# Reshaping a nanobody against Endonuclease III

The target is Endonuclease III from *Priestia*: MSNVYKLTEKLLSYNEEASNRLKVVKAKEQSADFYEEVKPYAETFFSLLDEWEKAVRKWILETKPKYVHFTQVDAATENLHNVILQSFHKDTRAKQFSKMYISNKYFLESILAEKEKGA

The starting nanobody, numbered sequentially along its chain: EVQVVESGGGLVQPGGSLRLSCAASGFDLNSRYAIIAWYRQAPGNQHERVAIIVNKGFIMYRDSVKGRFTISRDNAKNTGYLQMNSLKSEDTAVYYCATDEFLISGSSSSIRYWGQGTQVTVSS

Co-folded model of the target and the binder:
């Protein structure tokens, strides 16, 4: 049984949390400390992201979804990596961050939409 | 084994520029989990982090150097750089390159690796 949908839901939650965190960080005008806060959080997230990437690639090979491709997985992996790290930094460019956040959200939701089709 | 070697320090006048290099061996700077950081220590002070670069462009600077320093890397040469412009006397310090890595499931543990330091002196 593929757990790609559960992992994708977790990534959506992290993506939303990152958007909220950046708002807080900018309002406080104080970046998080890299080694005390960012690195341990990022390590937990990157472990999840790596698990998801493996699961979604297997899922694509097995189910051949019409609108989900490996190149999108590569792009989303990169964007999720960047969104999580950048969410801790007060000088992050908000418009570029928002574009990545929205792109991540739409792609992850498109994977969840395949759940409605059954298998 | 991991080795980190800094170079490019020296004596410059205020307003001058230097470019520090950080050559790494035994450590792959192309990894999406690789971290390069520059630290500095002036006599009588604690080490302070000057800049971090992760991946393709997550970069943080200490506020006092923002706009004057640029951290970068050349993955083909497995080398990091710190371009220091508009140098001030308070930038005088020994500068250290440190490499590190995010630890993820199934990865070997990593240890932060430091170079020996390169002296930067800014004086009239």
């Amino acid at each position: 049984m593929s757990n790609v949908y559960k992992l994708t839901e977790k990534l959506l939650s992290y993506n939303e949390e990152a958007s909220n965190r950046l708002k807080v960080v900018k309002a406080k005008e104080q970046s998080a400390d890299f080694y005390e806060e960012v690195k341990p959080y990022a390590e937990t997230f990157f472990s999840l992201l790596d698990e998801w990437e493996k699961a979604v690639r297997k899922w694509i090979l097995e189910t051949k979804p019409k609108y989900v491709h490996f190149t999108q997985v590569d792009a989303a992996t990169e964007n999720l990596h960047n969104v999580i790290l950048q969410s801790f930094h007060k000088d992050t460019r908000a418009k570029q961050f928002s574009k990545m956040y929205i792109s991540n959200k739409y792609f992850l939701e498109s994977i969840l939409a395949e759940k409605e089709k059954g298998a | 084994e991991v080795q980190v070697v800094e170079s490019g320090g020296g004596l410059v006048q205020p307003g001058g520029s230097l470019r520090l290099s950080c050559a790494a061996s035994g450590f792959d700077l192309n990894s999406r989990y690789a971290i390069i950081a520059w630290y500095r220590q002036a006599p009588g002070n604690q080490h302070e982090r000057v800049a971090i670069i992760v991946n393709k462009g997550f970069i943080m600077y200490r506020d006092s150097v923002k706009g004057r320093f640029t951290i970068s890397r050349d993955n083909a040469k497995n080398t990091g750089y710190l371009q220091m412009n508009s140098l001030k006397s308070e930038d005088t310090a020994v500068y250290y390159c440190a490499t590190d890595e995010f630890l993820i499931s199934g990865s070997s543990s990593s240890i932060r690796y430091w170079g020996q330091g390169t002296q930067v002196t800014v004086s009239s």

Every structure and effect on binding here is a computed prediction, not a measurement.

## His33 and Tyr35

Problem: Binder Tyr33 rests on target Phe46, and binder Ile35 on target Phe34 and Lys39. What happens with histidine in place of Tyr33 and tyrosine in place of Ile35?

Solution: Predicted affinity is lower, so the starting design remains the template for further substitutions. Both positions keep their partners, and His33 adds a hydrogen bond to target Asp50. However, binder Val54 loses target Phe34, perhaps because the larger ring at 35 shifts the fit.

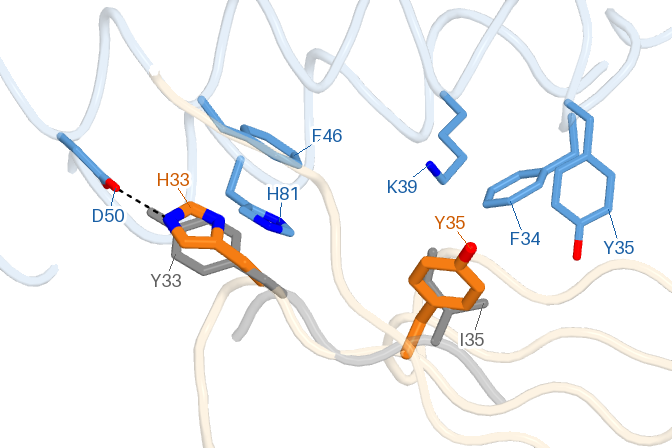
Substitutions to Tyr35 and His33 near target Phe34, Lys39 and Phe46, with old side chains gray, new ones orange and target residues blue. Each close-up shows one of several predicted models, with close polar atoms joined by dashes; the description keeps to bonds found in a majority of the models.

## His55 and Val58

Problem: Binder Asn55 touches target His81, while binder Phe58 covers target Phe34, Leu85 and Gln86. What about histidine in place of Asn55 and valine in place of Phe58?

Solution: The pair is expected to hurt badly. No reliable binding arrangement emerges; valine may be too small to cover that patch.

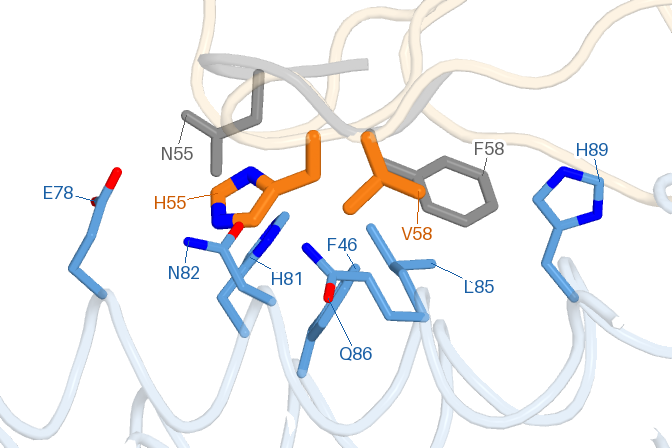
Substitutions to Val58 and His55, overlaid on the template's pose near target His81, Leu85 and Gln86.

## Phe33 and Tyr105

Problem: Binder Tyr33 meets target Phe46, and binder Ser105 grazes target Ser47. How do phenylalanine in place of Tyr33 and tyrosine in place of Ser105 fare?

Solution: Predicted affinity is much lower. The variant's placement is too uncertain for contacts to explain why.

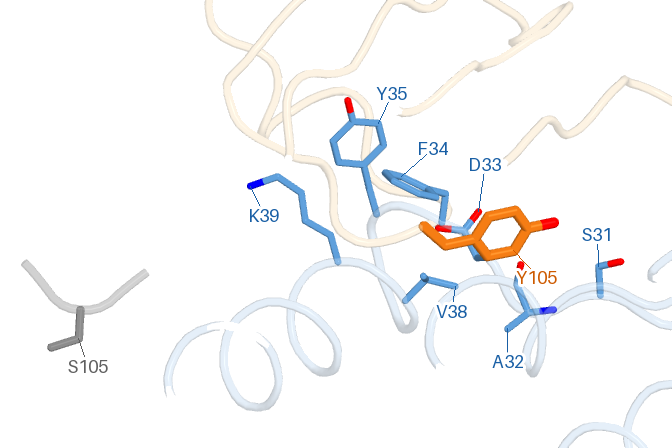
Substitution to Tyr105, overlaid on the template's pose, with target Phe34, Tyr35 and Lys39.

## Ile58, Tyr100, Tyr103 and Thr105

Problem: This variant has isoleucine in place of Phe58, tyrosine in place of both Asp100 and Leu103, and threonine in place of Ser105. Asp100 hydrogen-bonds to target Tyr35, and Leu103's backbone to target Glu43. What follows?

Solution: Predicted affinity is far lower, with no dependable model of the complex. Losing the Phe58 ring or the aspartate's hydrogen bond could contribute.

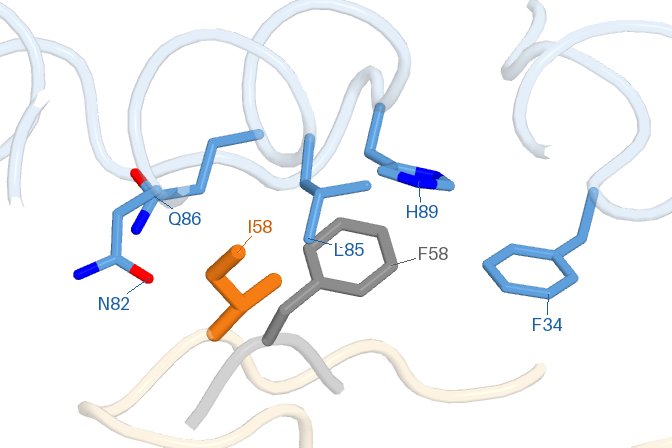
Substitution to Ile58, with target Phe34, Leu85 and Gln86.

## Tyr32 and Lys60

Problem: Binder Arg32 forms a salt bridge with target Glu53 and touches His81; binder Met60 touches target His89. What comes of tyrosine in place of Arg32 and lysine in place of Met60?

Solution: These are expected to hurt greatly, and the binding geometry is unresolved. Lysine's charge may be poorly accommodated where methionine sat.

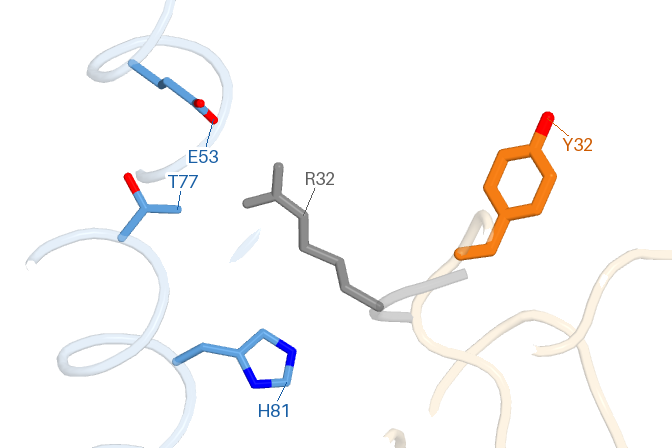
Substitution to Tyr32, overlaid on the template's pose near target Glu53 and His81.

## Phe33, Ile54, Tyr56 and Met58

Problem: Binder Val54 contacts target Phe34 and Leu85, and binder Lys56 brushes target Glu78. What about phenylalanine in place of Tyr33, isoleucine in place of Val54, tyrosine in place of Lys56 and methionine in place of Phe58?

Solution: Predicted affinity is lower. Phe33 and Ile54 preserve their positions' contacts, and Tyr56 lies against target Glu78 and His81. Met58 keeps only target Leu85, a loss of coverage that may outweigh the gain.

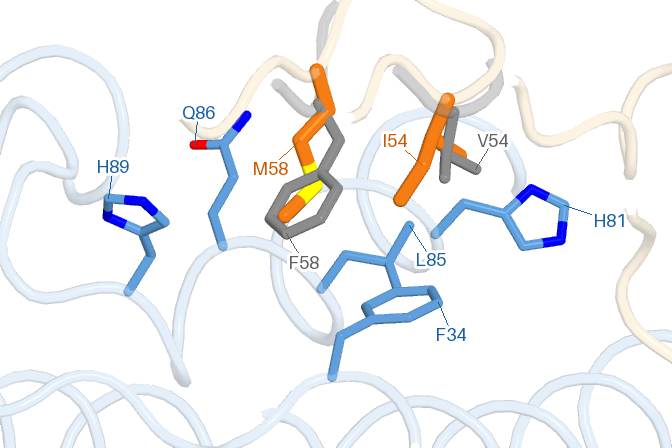
Substitutions to Met58 and Ile54, with target Phe34, Leu85 and Gln86.

## Val103 and Val104

Problem: Binder Leu103 bonds through its backbone to target Glu43, and binder Ile104 touches target Phe46 and Ser47. What does valine in place of each do?

Solution: Predicted affinity is higher, and this variant becomes the template. Val103 keeps the backbone bond, Val104 keeps target Phe46, and binder Ser110 gains a hydrogen bond to target Lys39. Smaller side chains may let this loop, CDR3, settle more comfortably.

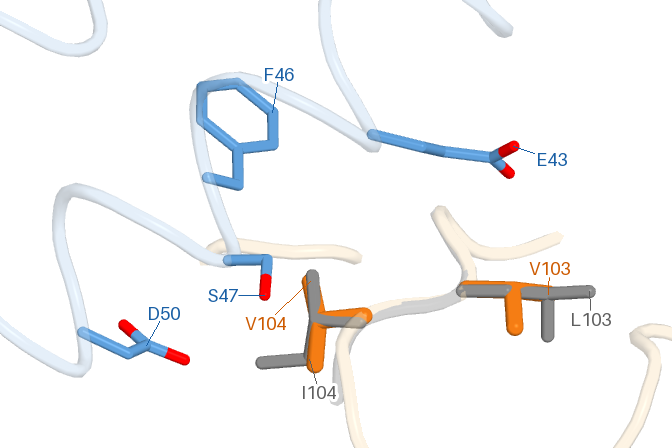
Substitutions to Val104 and Val103, with target Glu43, Phe46 and Ser47.

## Lys33, Met58, Glu100 and Trp112

Problem: Binder Tyr33 now also hydrogen-bonds to target Asp50, while binder Asp100 and Arg112 meet target Tyr35. How about lysine in place of Tyr33, methionine in place of Phe58, glutamate in place of Asp100 and tryptophan in place of Arg112?

Solution: The combination is expected to hurt severely. Glu100 and Trp112 retain target Tyr35, but Lys33 trades Phe46 packing for a salt bridge to Asp50. Met58 gains target Val38 while losing Gln86 and His89, and hydrogen bonds to target Lys39 disappear. The new contacts apparently cannot repay these losses.

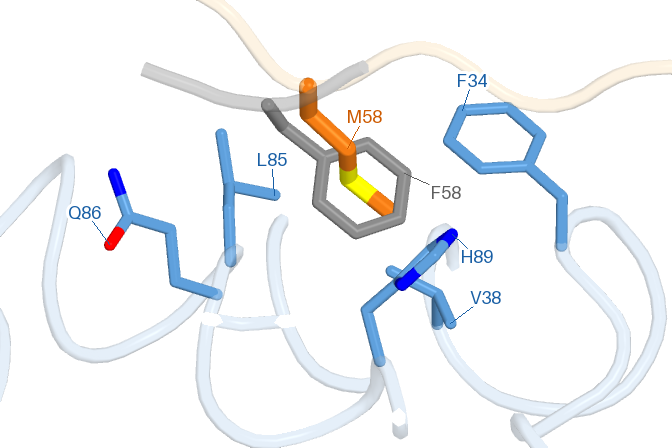
Substitution to Met58, with target Phe34, Val38 and Leu85.

## Arg33, Thr58, Ser60 and Glu110

Problem: Consider arginine in place of Tyr33, threonine in place of Phe58, serine in place of Met60 and glutamate in place of Ser110. The old residues' target partners include Phe46, Phe34, His89 and Lys39, respectively. What results?

Solution: Predicted affinity is much lower, without a convincing docked structure. Replacing three packing side chains with polar ones plausibly removes too much nonpolar contact.

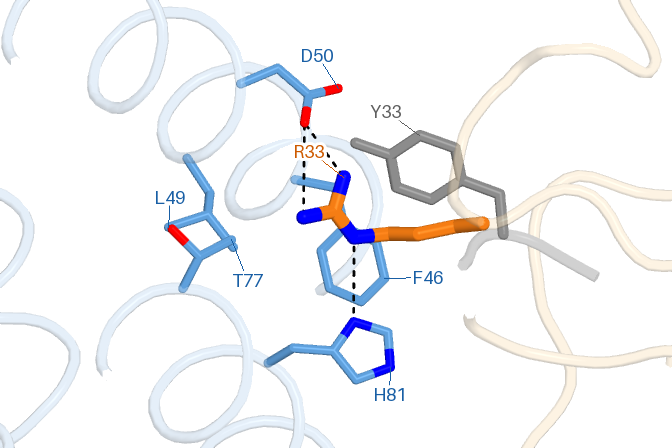
Substitution to Arg33, with target Phe46, Asp50 and His81.

## Leu60 and Glu102

Problem: Binder Met60 touches target His89, and binder Phe102 nestles among target Phe34, Lys39, Ala42, Glu43 and Phe46. What happens with leucine in place of Met60 and glutamate in place of Phe102?

Solution: This is expected to hurt badly, and the nanobody cannot be placed reliably. A negative charge probably suits neither the aromatic pocket nor nearby target Glu43.

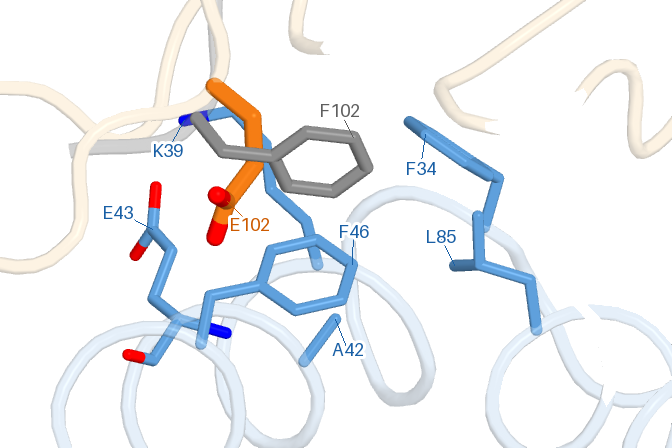
Substitution to Glu102, overlaid on the template's pose near target Phe34, Glu43 and Phe46.

## Ile102 and Leu104

Problem: Binder Phe102 and Val104 share target Phe46. How do isoleucine in place of Phe102 and leucine in place of Val104 compare?

Solution: Predicted affinity is lower. Leu104 reaches target Asp50, but Ile102 loses target Phe34 and Lys39, and binder Arg32 and Tyr33 lose their polar links. Isoleucine, though hydrophobic, seems too short to span the pocket.

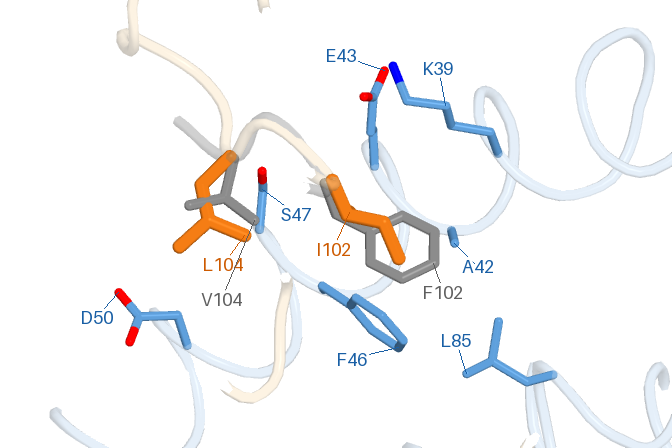
Substitutions to Ile102 and Leu104, with target Ala42, Phe46 and Asp50.

## Asn32, Met35, Tyr58 and Tyr103

Problem: Binder Arg32 pairs with target Asp50 and Glu53; binder Ile35 and Phe58 share target Phe34. What about asparagine in place of Arg32, methionine in place of Ile35, and tyrosine in place of both Phe58 and Val103?

Solution: The variant has far lower predicted affinity. There are no trustworthy contacts to single out a cause.

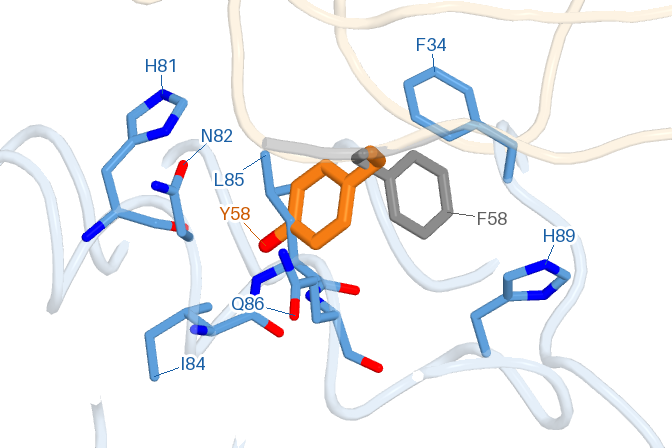
Substitution to Tyr58, overlaid on the template's pose near target Phe34, Leu85 and His89.

## Ile32 and Asn104

Problem: Binder Arg32 meets those two target acids, and binder Val104 meets target Phe46. What follows from isoleucine in place of Arg32 and asparagine in place of Val104?

Solution: Together they are expected to hurt greatly, leaving the complex ill-defined. Polar asparagine may be a poor partner for the Phe46 ring.

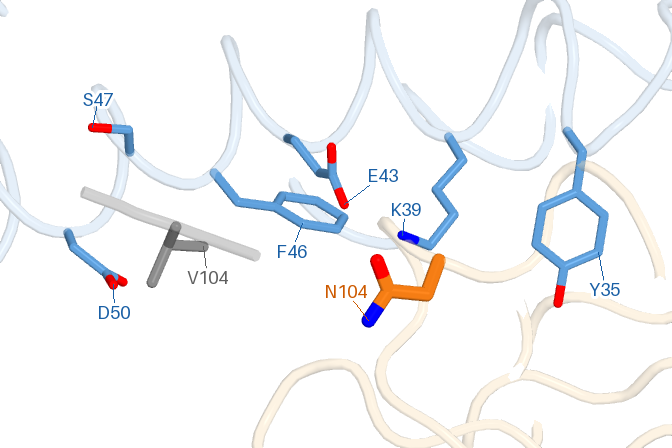
Substitution to Asn104, overlaid on the template's pose near target Phe46 and Ser47.

## Arg57, Leu100, Ile103 and Ile112

Problem: Binder Gly57 has no steady partner, while binder Asp100 and Arg112 hold target Tyr35. How about arginine in place of Gly57, leucine in place of Asp100, and isoleucine in place of both Val103 and Arg112?

Solution: Predicted affinity is much lower. Arg57 reaches target Asn82 and Gln86, and Ile103 adds packing against target Glu43. But Leu100 touches target Tyr35 without the aspartate's hydrogen bond, and Ile112 loses contact. Other binder residues pick up that tyrosine, so the contacts explain the drop only partly.

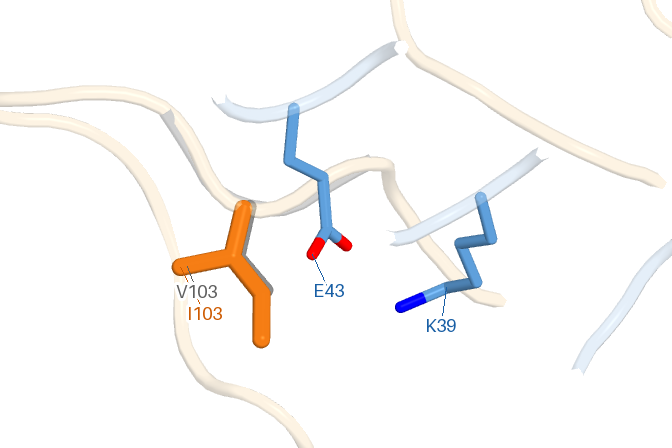
Substitution to Ile103, with target Lys39 and Glu43.

## Trp52 and Lys54

Problem: Binder Ile52 and Val54 both lean on target Phe34. What do tryptophan in place of Ile52 and lysine in place of Val54 do?

Solution: They are expected to hurt severely, and no clear binding mode appears. Extra bulk and charge may disrupt this hydrophobic cluster.

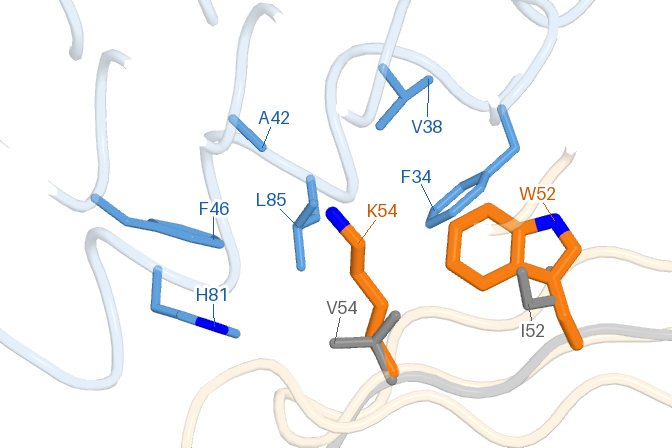
Substitutions to Lys54 and Trp52, overlaid on the template's pose near target Phe34 and Leu85.

## Glu57 and Tyr102

Problem: Binder Gly57 makes no lasting contact, whereas binder Phe102 sits between target Phe34 and Phe46. What about glutamate in place of Gly57 and tyrosine in place of Phe102?

Solution: Predicted affinity is far lower, and the placement is uncertain. The pocket may not accommodate a hydroxyl, or position 57 may need glycine's flexibility.

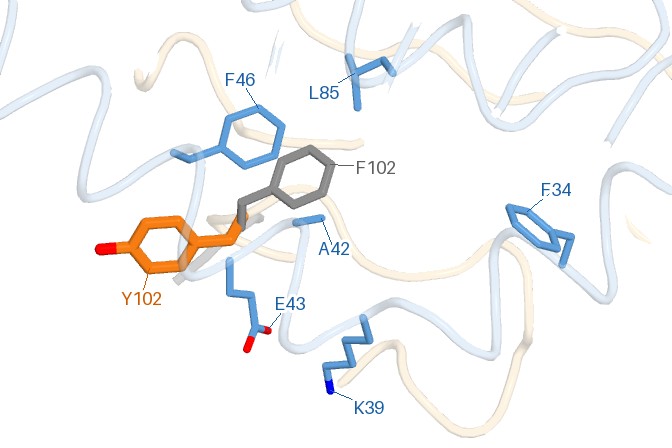
Substitution to Tyr102, with target Phe34, Ala42 and Phe46.

## Lys32, Gly55, Leu56 and Gly107

Problem: Binder Arg32 bridges to target Asp50 and Glu53, while binder Asn55, Lys56 and Ser107 lack steady partners. What happens with lysine in place of Arg32, leucine in place of Lys56, and glycine in place of both Asn55 and Ser107?

Solution: The set is expected to help, and this variant becomes the template. Lys32 gives up the salt bridges and only skims target His81; neither glycine makes a lasting contact. Leu56 settles against target Phe46, His81 and Leu85. That hydrophobic packing is the likeliest gain, though no variant isolates it.

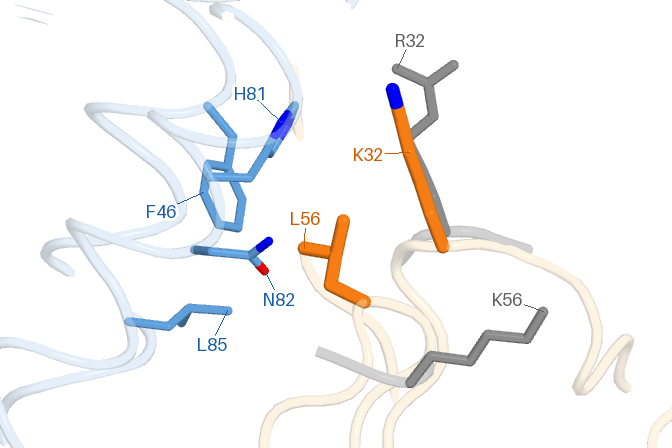
Substitutions to Leu56 and Lys32 near target Phe46, His81 and Leu85, with the earlier binder overlaid on the variant's pose.

## Gln56, Val58, Gly101 and Thr112

Problem: Binder Leu56 and Phe58 share target Leu85, Glu101's backbone bonds to target Lys39, and Arg112 touches target Tyr35. How about glutamine in place of Leu56, valine in place of Phe58, glycine in place of Glu101 and threonine in place of Arg112?

Solution: Predicted affinity is much lower. Gly101 keeps the backbone bond, but Gln56 touches only target Glu78, Val58 loses target Phe34 and His89, and Thr112 disengages. Reduced packing against the target's rings is the probable cost.

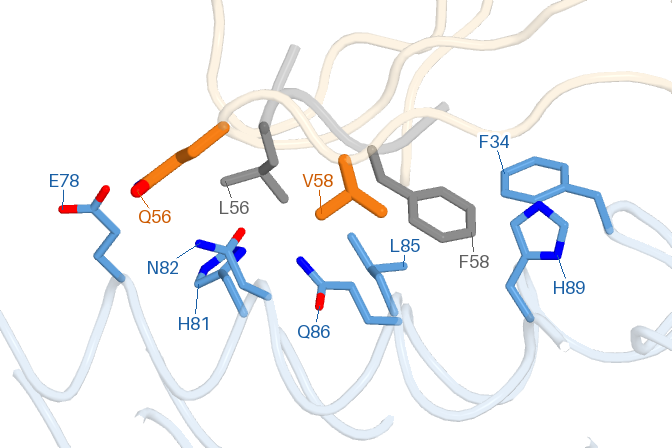
Substitutions to Val58 and Gln56, with target Phe34, Glu78 and Leu85.

## What this target wants

The best design carries Lys32, Gly55, Leu56, Val103, Val104 and Gly107. Its interface is confidently modelled, and its predicted affinity is far higher than the starting nanobody's.

Its sequence: EVQVVESGGGLVQPGGSLRLSCAASGFDLNSKYAIIAWYRQAPGNQHERVAIIVGLGFIMYRDSVKGRFTISRDNAKNTGYLQMNSLKSEDTAVYYCATDEFVVSGGSSSIRYWGQGTQVTVSS

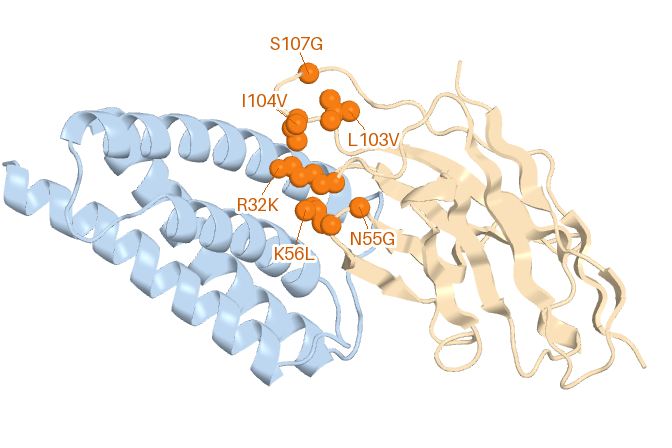
The final complex, with the target pale blue, the binder pale orange and substituted side chains as orange spheres.

The predictions favor close-fitting hydrophobic cover over target Phe34, Phe46 and Leu85. On the binder, that means phenylalanine at 58 and 102, leucine at 56, and modest aliphatic side chains at 35, 52, 54 and 104.

Around this core, they favor keeping binder Tyr33 against target Phe46 and Asp50, binder Met60 against target His89, and binder Asp100 and Arg112 against target Tyr35. The CDR3 backbone adds hydrogen bonds to target Lys39, Glu43 and Ser47. Salt bridges from binder position 32 appear dispensable.

Variants that shrink or hydroxylate either phenylalanine, or bring charge into the core, all have lower predicted affinity. Because substitutions always come in groups here, each position's preference remains an inference.